The target is ribonuclease P protein component 1 from a Candidatus Woesearchaeota archaeon.

Target sequence: MEKNVDILRGEFIGKQVKALNKGTEGKIIDESKNSFLIRTKNNMKKRLLKQNALFELKLKSGNALIDGNSILMKPEDRIKIRKPAQRVPKI

Starting nanobody, numbered sequentially along the chain: QVQLVESGGGSVQAGGSLRLSCAASGTTLSSATVGWFRQAPGKEREGVAALDALFNIKYYADSVKGRFTVSLDNAKNTVYLQMNSLKPEDTALYYCAATRRDIFDPFKPEEYDYWGQGTQVTVSA

Folding the sequences together gives this model.
Amino acid sequence: MEKNVDILRGEFIGKQVKALNKGTEGKIIDESKNSFLIRTKNNMKKRLLKQNALFELKLKSGNALIDGNSILMKPEDRIKIRKPAQRVPKI
Amino acid sequence: QVQLVESGGGSVQAGGSLRLSCAASGTTLSSATVGWFRQAPGKEREGVAALDALFNIKYYADSVKGRFTVSLDNAKNTVYLQMNSLKPEDTALYYCAATRRDIFDPFKPEEYDYWGQGTQVTVSA
Repeated sequence: MEKNVDILRGEFIGKQVKALNKGTEGKIIDESKNSFLIRTKNNMKKRLLKQNALFELKLKSGNALIDGNSILMKPEDRIKIRKPAQRVPKI
Repeated sequence: QVQLVESGGGSVQAGGSLRLSCAASGTTLSSATVGWFRQAPGKEREGVAALDALFNIKYYADSVKGRFTVSLDNAKNTVYLQMNSLKPEDTALYYCAATRRDIFDPFKPEEYDYWGQGTQVTVSA
């Protein structure tokens, strides 16, 4: 049901995440500029810093690997990211 | 004209490795989304990996997670698919595809504007 294109402009709360360089994983319950707040399977809350982290987000039929430095911004600012215009027009 | 040319296919025994290349001309892959697809005889074309090069987001299907790795060489305008721990089930004709538009699903072939001719990968038991 959920699309995984343009993941940068989508809601992360509710998604399953794993910080690959730390091995920590859980469901995202809150997001700030610098971090996710996650709930682990043991029902513990942990904070994952975005800076210099590599995140794996579980998708319906696969996964996405996201550099935490690329999302080091407030959720409301992340949703507003615009792709640059195409440089080479079609002939 | 945009052209995509795959290379690097071949025959390998199970457990082996291959690296596929997708060299592009007429477009710059560093600001594109590149997808790798495969099609075995009698089956539908399926997406296996993709790279959103502009935002450096890498996508992998469950069937290849941990075995395949996608990467970009900007200087050569070439995307690679490193395939490790190959299985007979990976036998297929492999295609690269590219688009500069935003996409909804990196594994859907209809999302991509440009396609290569394909390179065959055969994995023996």

All structures and binding effects described here are predicted by computation, and none has been measured.

The first variant carries G26L in CDR1, where glycine has no steady partner, and I103W in CDR3, where isoleucine rests against target V5. Predicted binding is essentially unchanged, and the starting design remains the template. L26 reaches target P89 and W103 still meets target V5, so the added bulk seems to buy little.

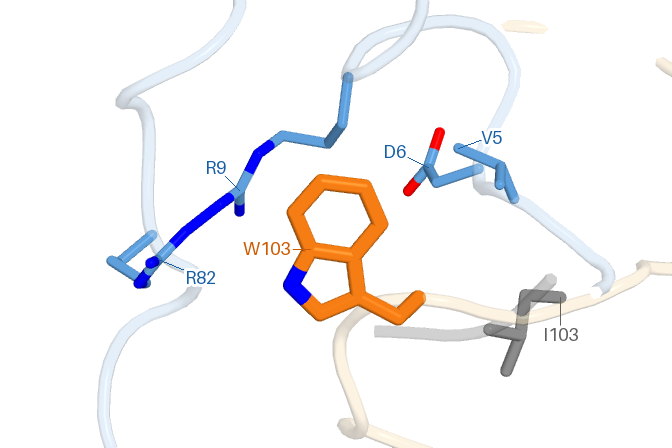
I103W beside target V5, D6, R9 and R82, with the old side chain gray, the new one orange and target residues blue. Throughout, dashed lines are the polar contacts of just the one model drawn; the text goes by what most predictions agree on, which may be fewer bonds.

F55G removes a CDR2 ring that lies against target L8 and I81, while D105E lengthens an acid that grazes target N4 and V5. Computed binding goes down sharply. The nanobody no longer has a reliable placement. Losing the hydrophobic ring is the likelier cause, though the pair does not isolate it.

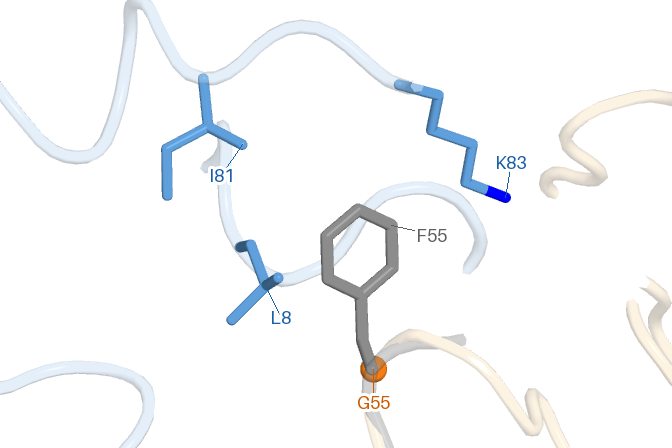
F55G overlaid on the template's pose, near target L8, I81 and K83.

Next come Y59D and F104I. Binder Y59 covers target L59 and A64, and F104 leans on target K3 while pairing its backbone with target N4 and V5. The predicted loss is large, with no convincing bound arrangement. A carboxylate should suit that nonpolar patch poorly, but removing the phenyl ring may also matter.

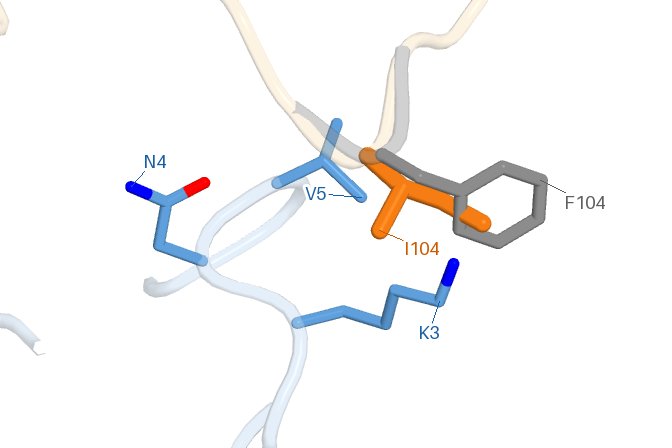
F104I overlaid on the template's pose, beside target K3, N4 and V5.

K58M changes a residue whose backbone pairs with target L65, and I103Y replaces the isoleucine against target V5. The predicted effect is about neutral, so neither is kept. In a shifted pose, M58 retains the backbone bond and adds packing against target L65, while Y103 has no steady partner. A gain and a loss may cancel, or both may be unimportant.

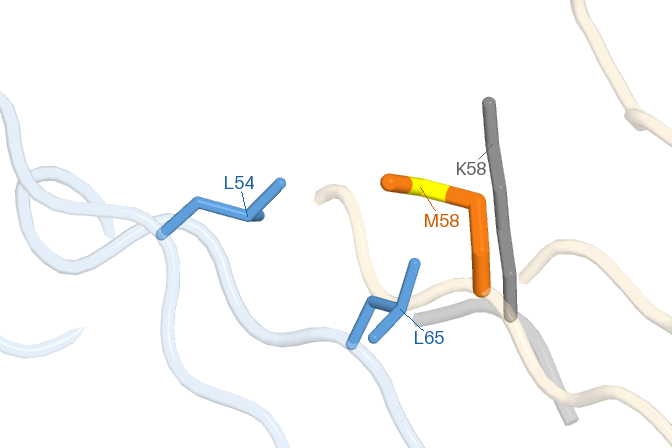
K58M with target L54 and L65.

D102L replaces the acid that forms a salt bridge with target R9, and F107I changes a residue that only brushes target S61. This variant is predicted to bind far worse and cannot be placed reliably. Leucine probably fits badly among the target's basic side chains, although F107I could also disturb the shape of CDR3.

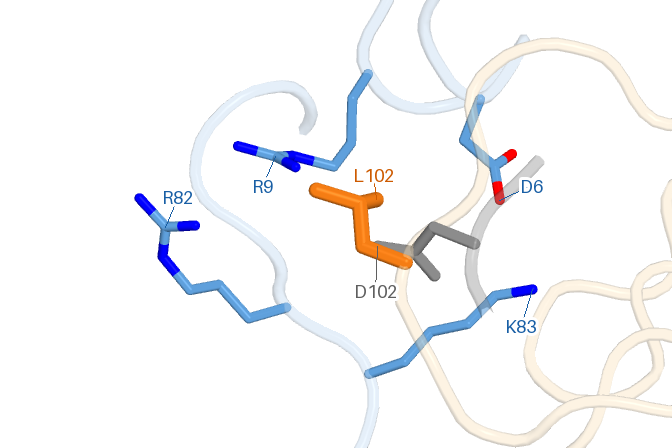
D102L among target D6, R9, R82 and K83.

L54V shortens a side chain lying on target K83, and R100D reverses the charge of one lying on target Q86. Predicted binding is improved, and this variant becomes the template. The contacts do not explain the gain: V54 only skims target I81 and R82, D100 skims target K83 and A85, and binder R101 now sits near the like charge of target R87. Less positive charge facing this basic stretch may help, but neither mutation is tested alone.

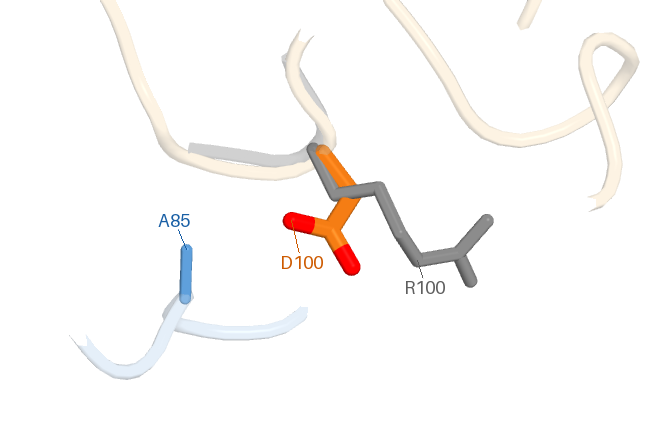
R100D near target A85, with the earlier binder overlaid on the new pose.

F55G is now paired with D102F. In this template, F55 contacts target L8, M73, R78 and I81, and D102 lies against target R9 and R82. The predicted effect is strongly negative, and no dependable pose emerges. Either mutation could be responsible, since one empties a broad packing site and the other removes an acid from between arginines.

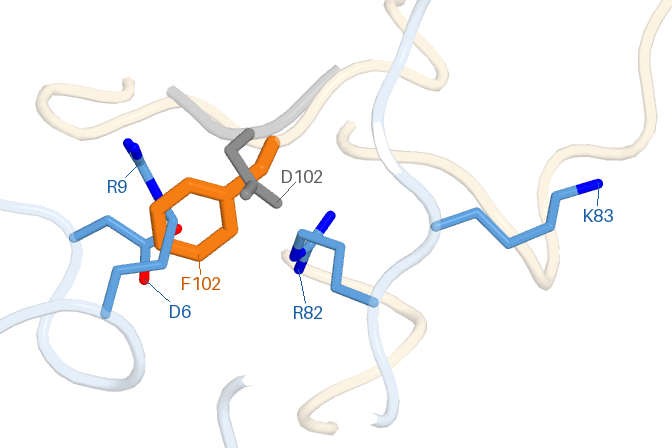
D102F overlaid on the template's pose, among target D6, R9, R82 and K83.

T33I alters a CDR1 threonine at the edge of target R82, and F55L swaps the ring against target L8, M73, R78 and I81 for a smaller hydrophobic group. Computed binding goes up substantially, and both mutations enter the template. L55 gives up target L8 but holds the other three. I33 packs against target R82, the backbones of binder S31 and A32 hydrogen-bond to that arginine, and V54 settles onto target I81. Binder R101 also no longer crowds target R87. Together, the mutations seem to let CDR1 close around target R82, with isoleucine offering a nonpolar surface for its long side chain.

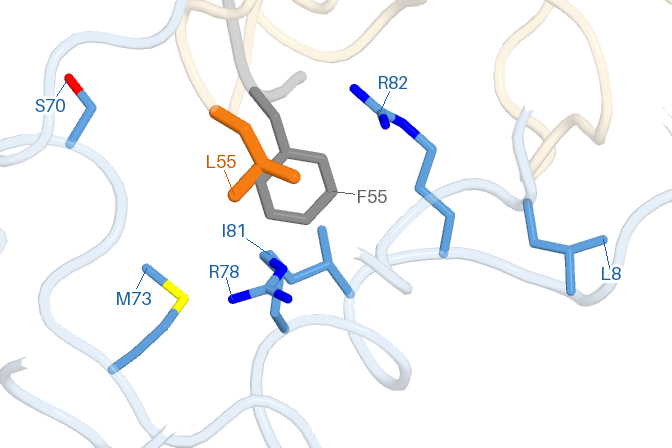
F55L with target L8, M73, R78, I81 and R82.

The next pair is S31D and D102V. The S31 backbone bonds to target R82, while D102 now bridges to target R9, touches target P84 and pairs its backbone with target K83. Predicted binding is greatly reduced, leaving no trustworthy pose. Leucine, phenylalanine and valine at binder position 102 have all accompanied such a loss. That suggests a need for polarity, though each comes with a second mutation.

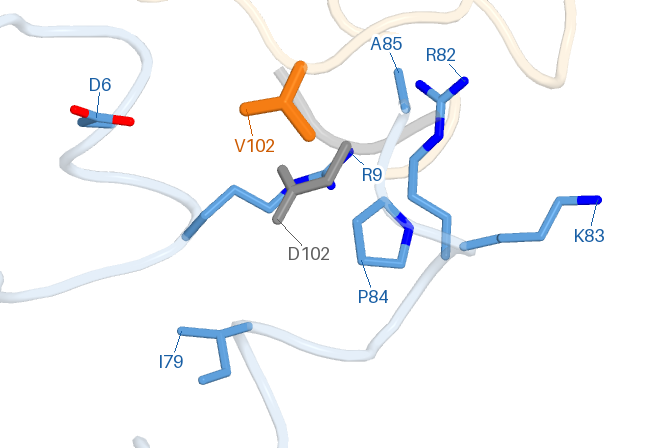
D102V among target R9, I79, R82, K83 and P84.

K58I puts a branched side chain on the residue paired with the target L65 backbone, and R101K changes an arginine in light contact with target R82 to P84 and Q86. A large predicted loss follows. I58 keeps its backbone bond, and K101 stays peripheral. Nearby, binder Y60 leaves target L65 for E56 and N63, binder D62 trades its backbone bond with target S61 for a bond to N63, and binder L55 loses target M73. Branching close to the backbone may disturb how the paired strands sit, though R101K could contribute.

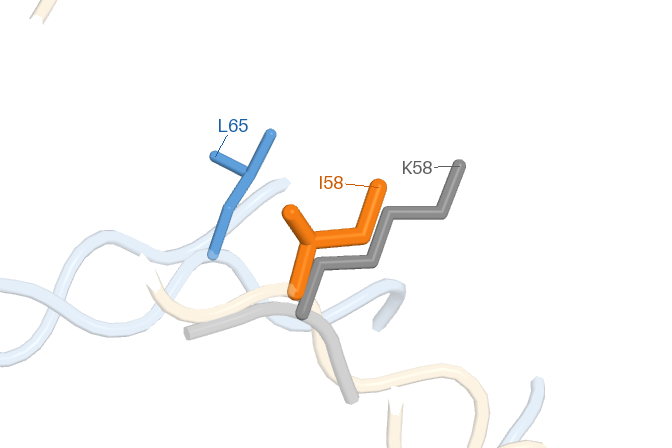
K58I beside target L65.

I57W enlarges the side chain on target I66, and F104V shrinks one that now touches target V5, L8 and A85. Computed binding goes down steeply. W57 reaches target I7, L8, I66 and I71 and hydrogen-bonds to S70, while V104 meets target D6. But the pose shifts, CDR1 loses its backbone bonds to target R82, and V54 leaves target I81. The richer local contacts apparently cannot pay for what is lost elsewhere.

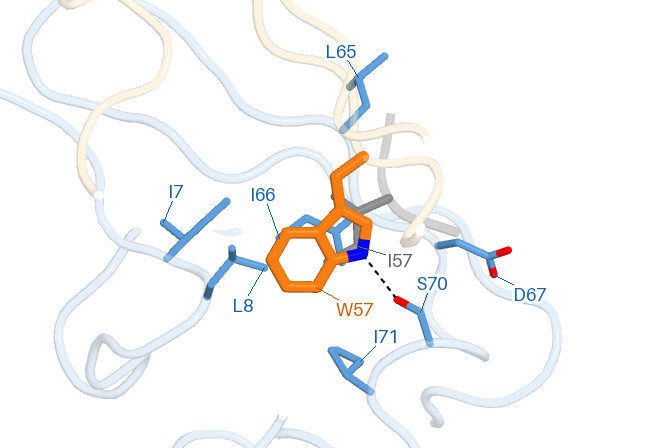
I57W with target I7, L8, I66, S70 and I71.

A32E adds an acid where the binder backbone bonds to target R82, and N56H changes a residue on the fringe of target L65, D67 and S70. The variant is predicted to bind much worse. H56 packs against and hydrogen-bonds to target S70, but the nanobody shifts, and binder positions 31, 32 and 54 all lose their hold on target R82. E32 finds no steady partner despite its complementary charge, perhaps because there is room only for a small residue.

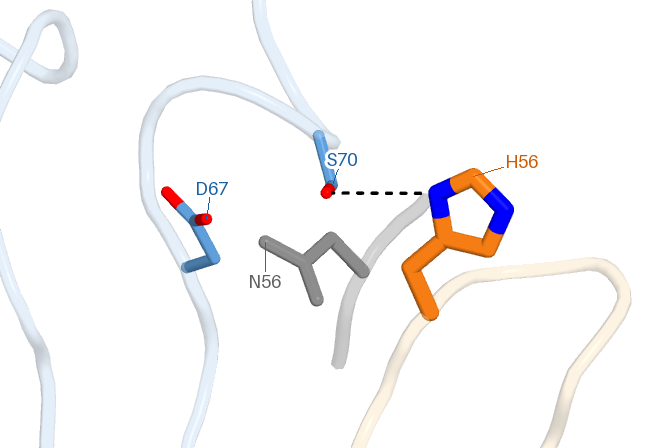
N56H beside target D67 and S70.

S31N changes the other residue whose backbone holds target R82, and L55M replaces the leucine against target M73, R78 and I81. Predicted binding is markedly reduced. M55 trades target M73 for R82, N31 has no stable contact, and binder A32, I33 and V54 all release target R82. Even conservative substitutions seem able to undo the close fit around this arginine.

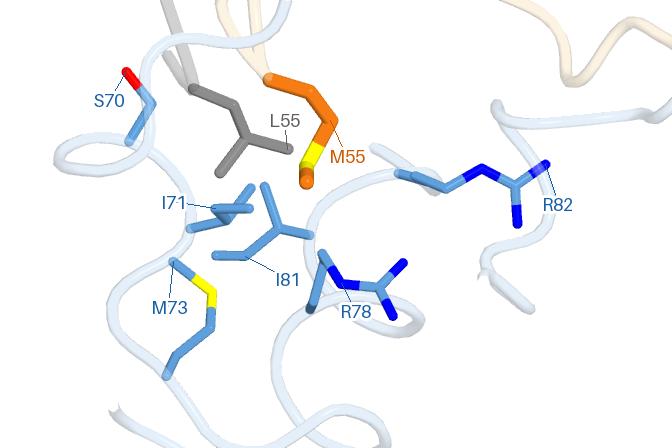
L55M with target M73, R78, I81 and R82.

K58Y and Y59R alter neighbors in CDR2, the first paired with the target L65 backbone and the second covering target L59 and A64. The predicted effect is heavily negative. The nanobody takes a different pose, in which Y58 keeps the backbone bond and packs against target L65. R59 retains target A64 and hydrogen-bonds to target S61 and N63, but leaves target L59. As with Y59D, a charged residue may be a poor substitute for the ring on this nonpolar patch.

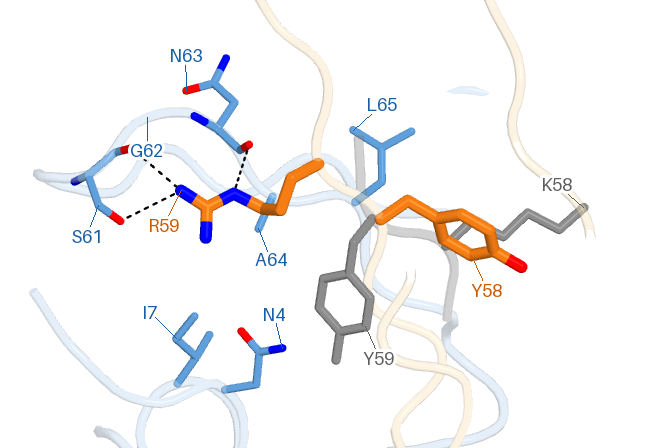
Y59R and K58Y with target S61, N63, A64 and L65.

D102N neutralizes the acid that bridges to target R9 and contacts K83 and P84, while F104R replaces the ring against target V5, L8 and A85. The result is a predicted gain, and both mutations join the template. N102 loses the salt bridge, keeps the target K83 backbone pairing and P84 contact, and hydrogen-bonds to the backbone of target I79. R104 lies along target A85 and bonds to the Q86 backbone, and binder L55 picks up target I71. Both new side chains can donate hydrogen bonds to exposed carbonyls, which may explain the gain. The negative charge at 102 appears dispensable, at least alongside R104.

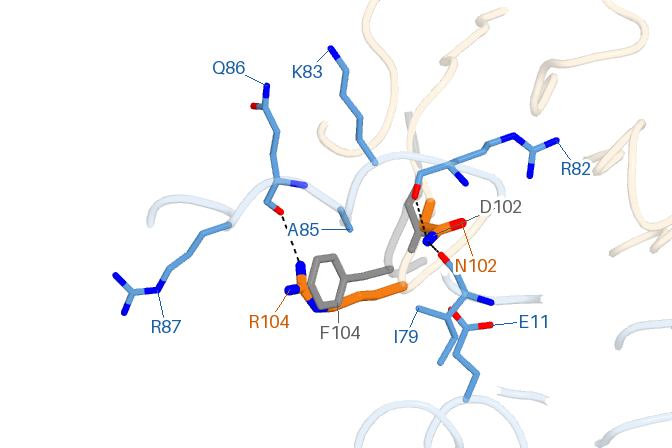
D102N and F104R with target I79, R82, K83, A85 and Q86.

D52Q removes the charge from a salt bridge with target R82, and R101D reverses that of a residue resting on target Q86. Computed binding goes down a long way. Q52 bonds instead to the backbone of target L8, and the D101 backbone bonds to target R82. Binder A32 loses that arginine, and L55 loses target I71 and M73. The salt bridge may help hold target R82 in place, though the charge reversal could share the blame.

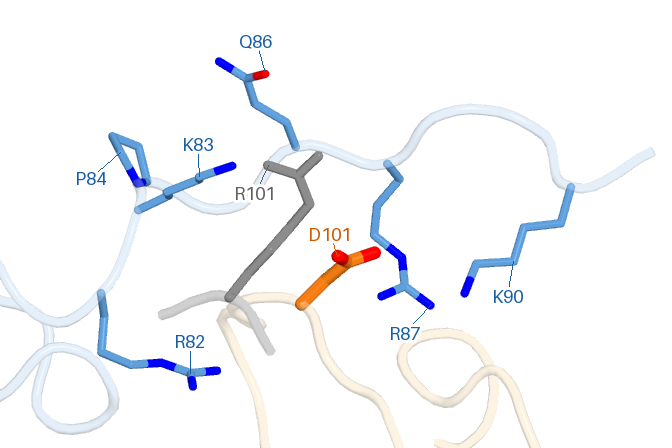
R101D near target R82, K83, Q86 and R87.

The best design overall carries T33I, L54V, F55L, R100D, D102N and F104R, and is predicted to bind far better than the starting nanobody.

Its sequence: QVQLVESGGGSVQAGGSLRLSCAASGTTLSSAIVGWFRQAPGKEREGVAALDAVLNIKYYADSVKGRFTVSLDNAKNTVYLQMNSLKPEDTALYYCAATDRNIRDPFKPEEYDYWGQGTQVTVSA

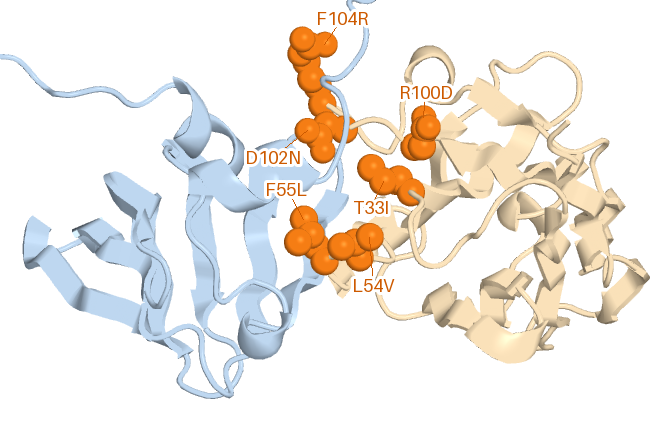
The final complex, with the target pale blue, the binder pale orange and the side chains that differ from the start as orange spheres.

The predictions favor a binder that encloses target R82. Small residues at binder positions 31 and 32 offer backbone hydrogen bonds, I33 and V54 provide compact nonpolar packing, and D52 supplies the countercharge. Beside them, leucine at 55 suits the patch formed by target I71, M73, R78 and I81.

They also favor preserving the backbone pairing of binder K58, Y60 and D62 with target L65, N63 and S61. This is supported by I57 on target I66, the Y59 ring on target L59 and A64, and a salt bridge from binder K65 to target E56. In CDR3, hydrogen-bond donors at 102 and 104 suit the target backbone from I79 to Q86.

The changes to avoid, each judged from paired mutations, are glycine at binder position 55, charge at 59, hydrophobic residues at 102, and added bulk at 31, 32 or 57. Variants that gain local contacts while loosening CDR1's hold on target R82 are consistently predicted to bind worse.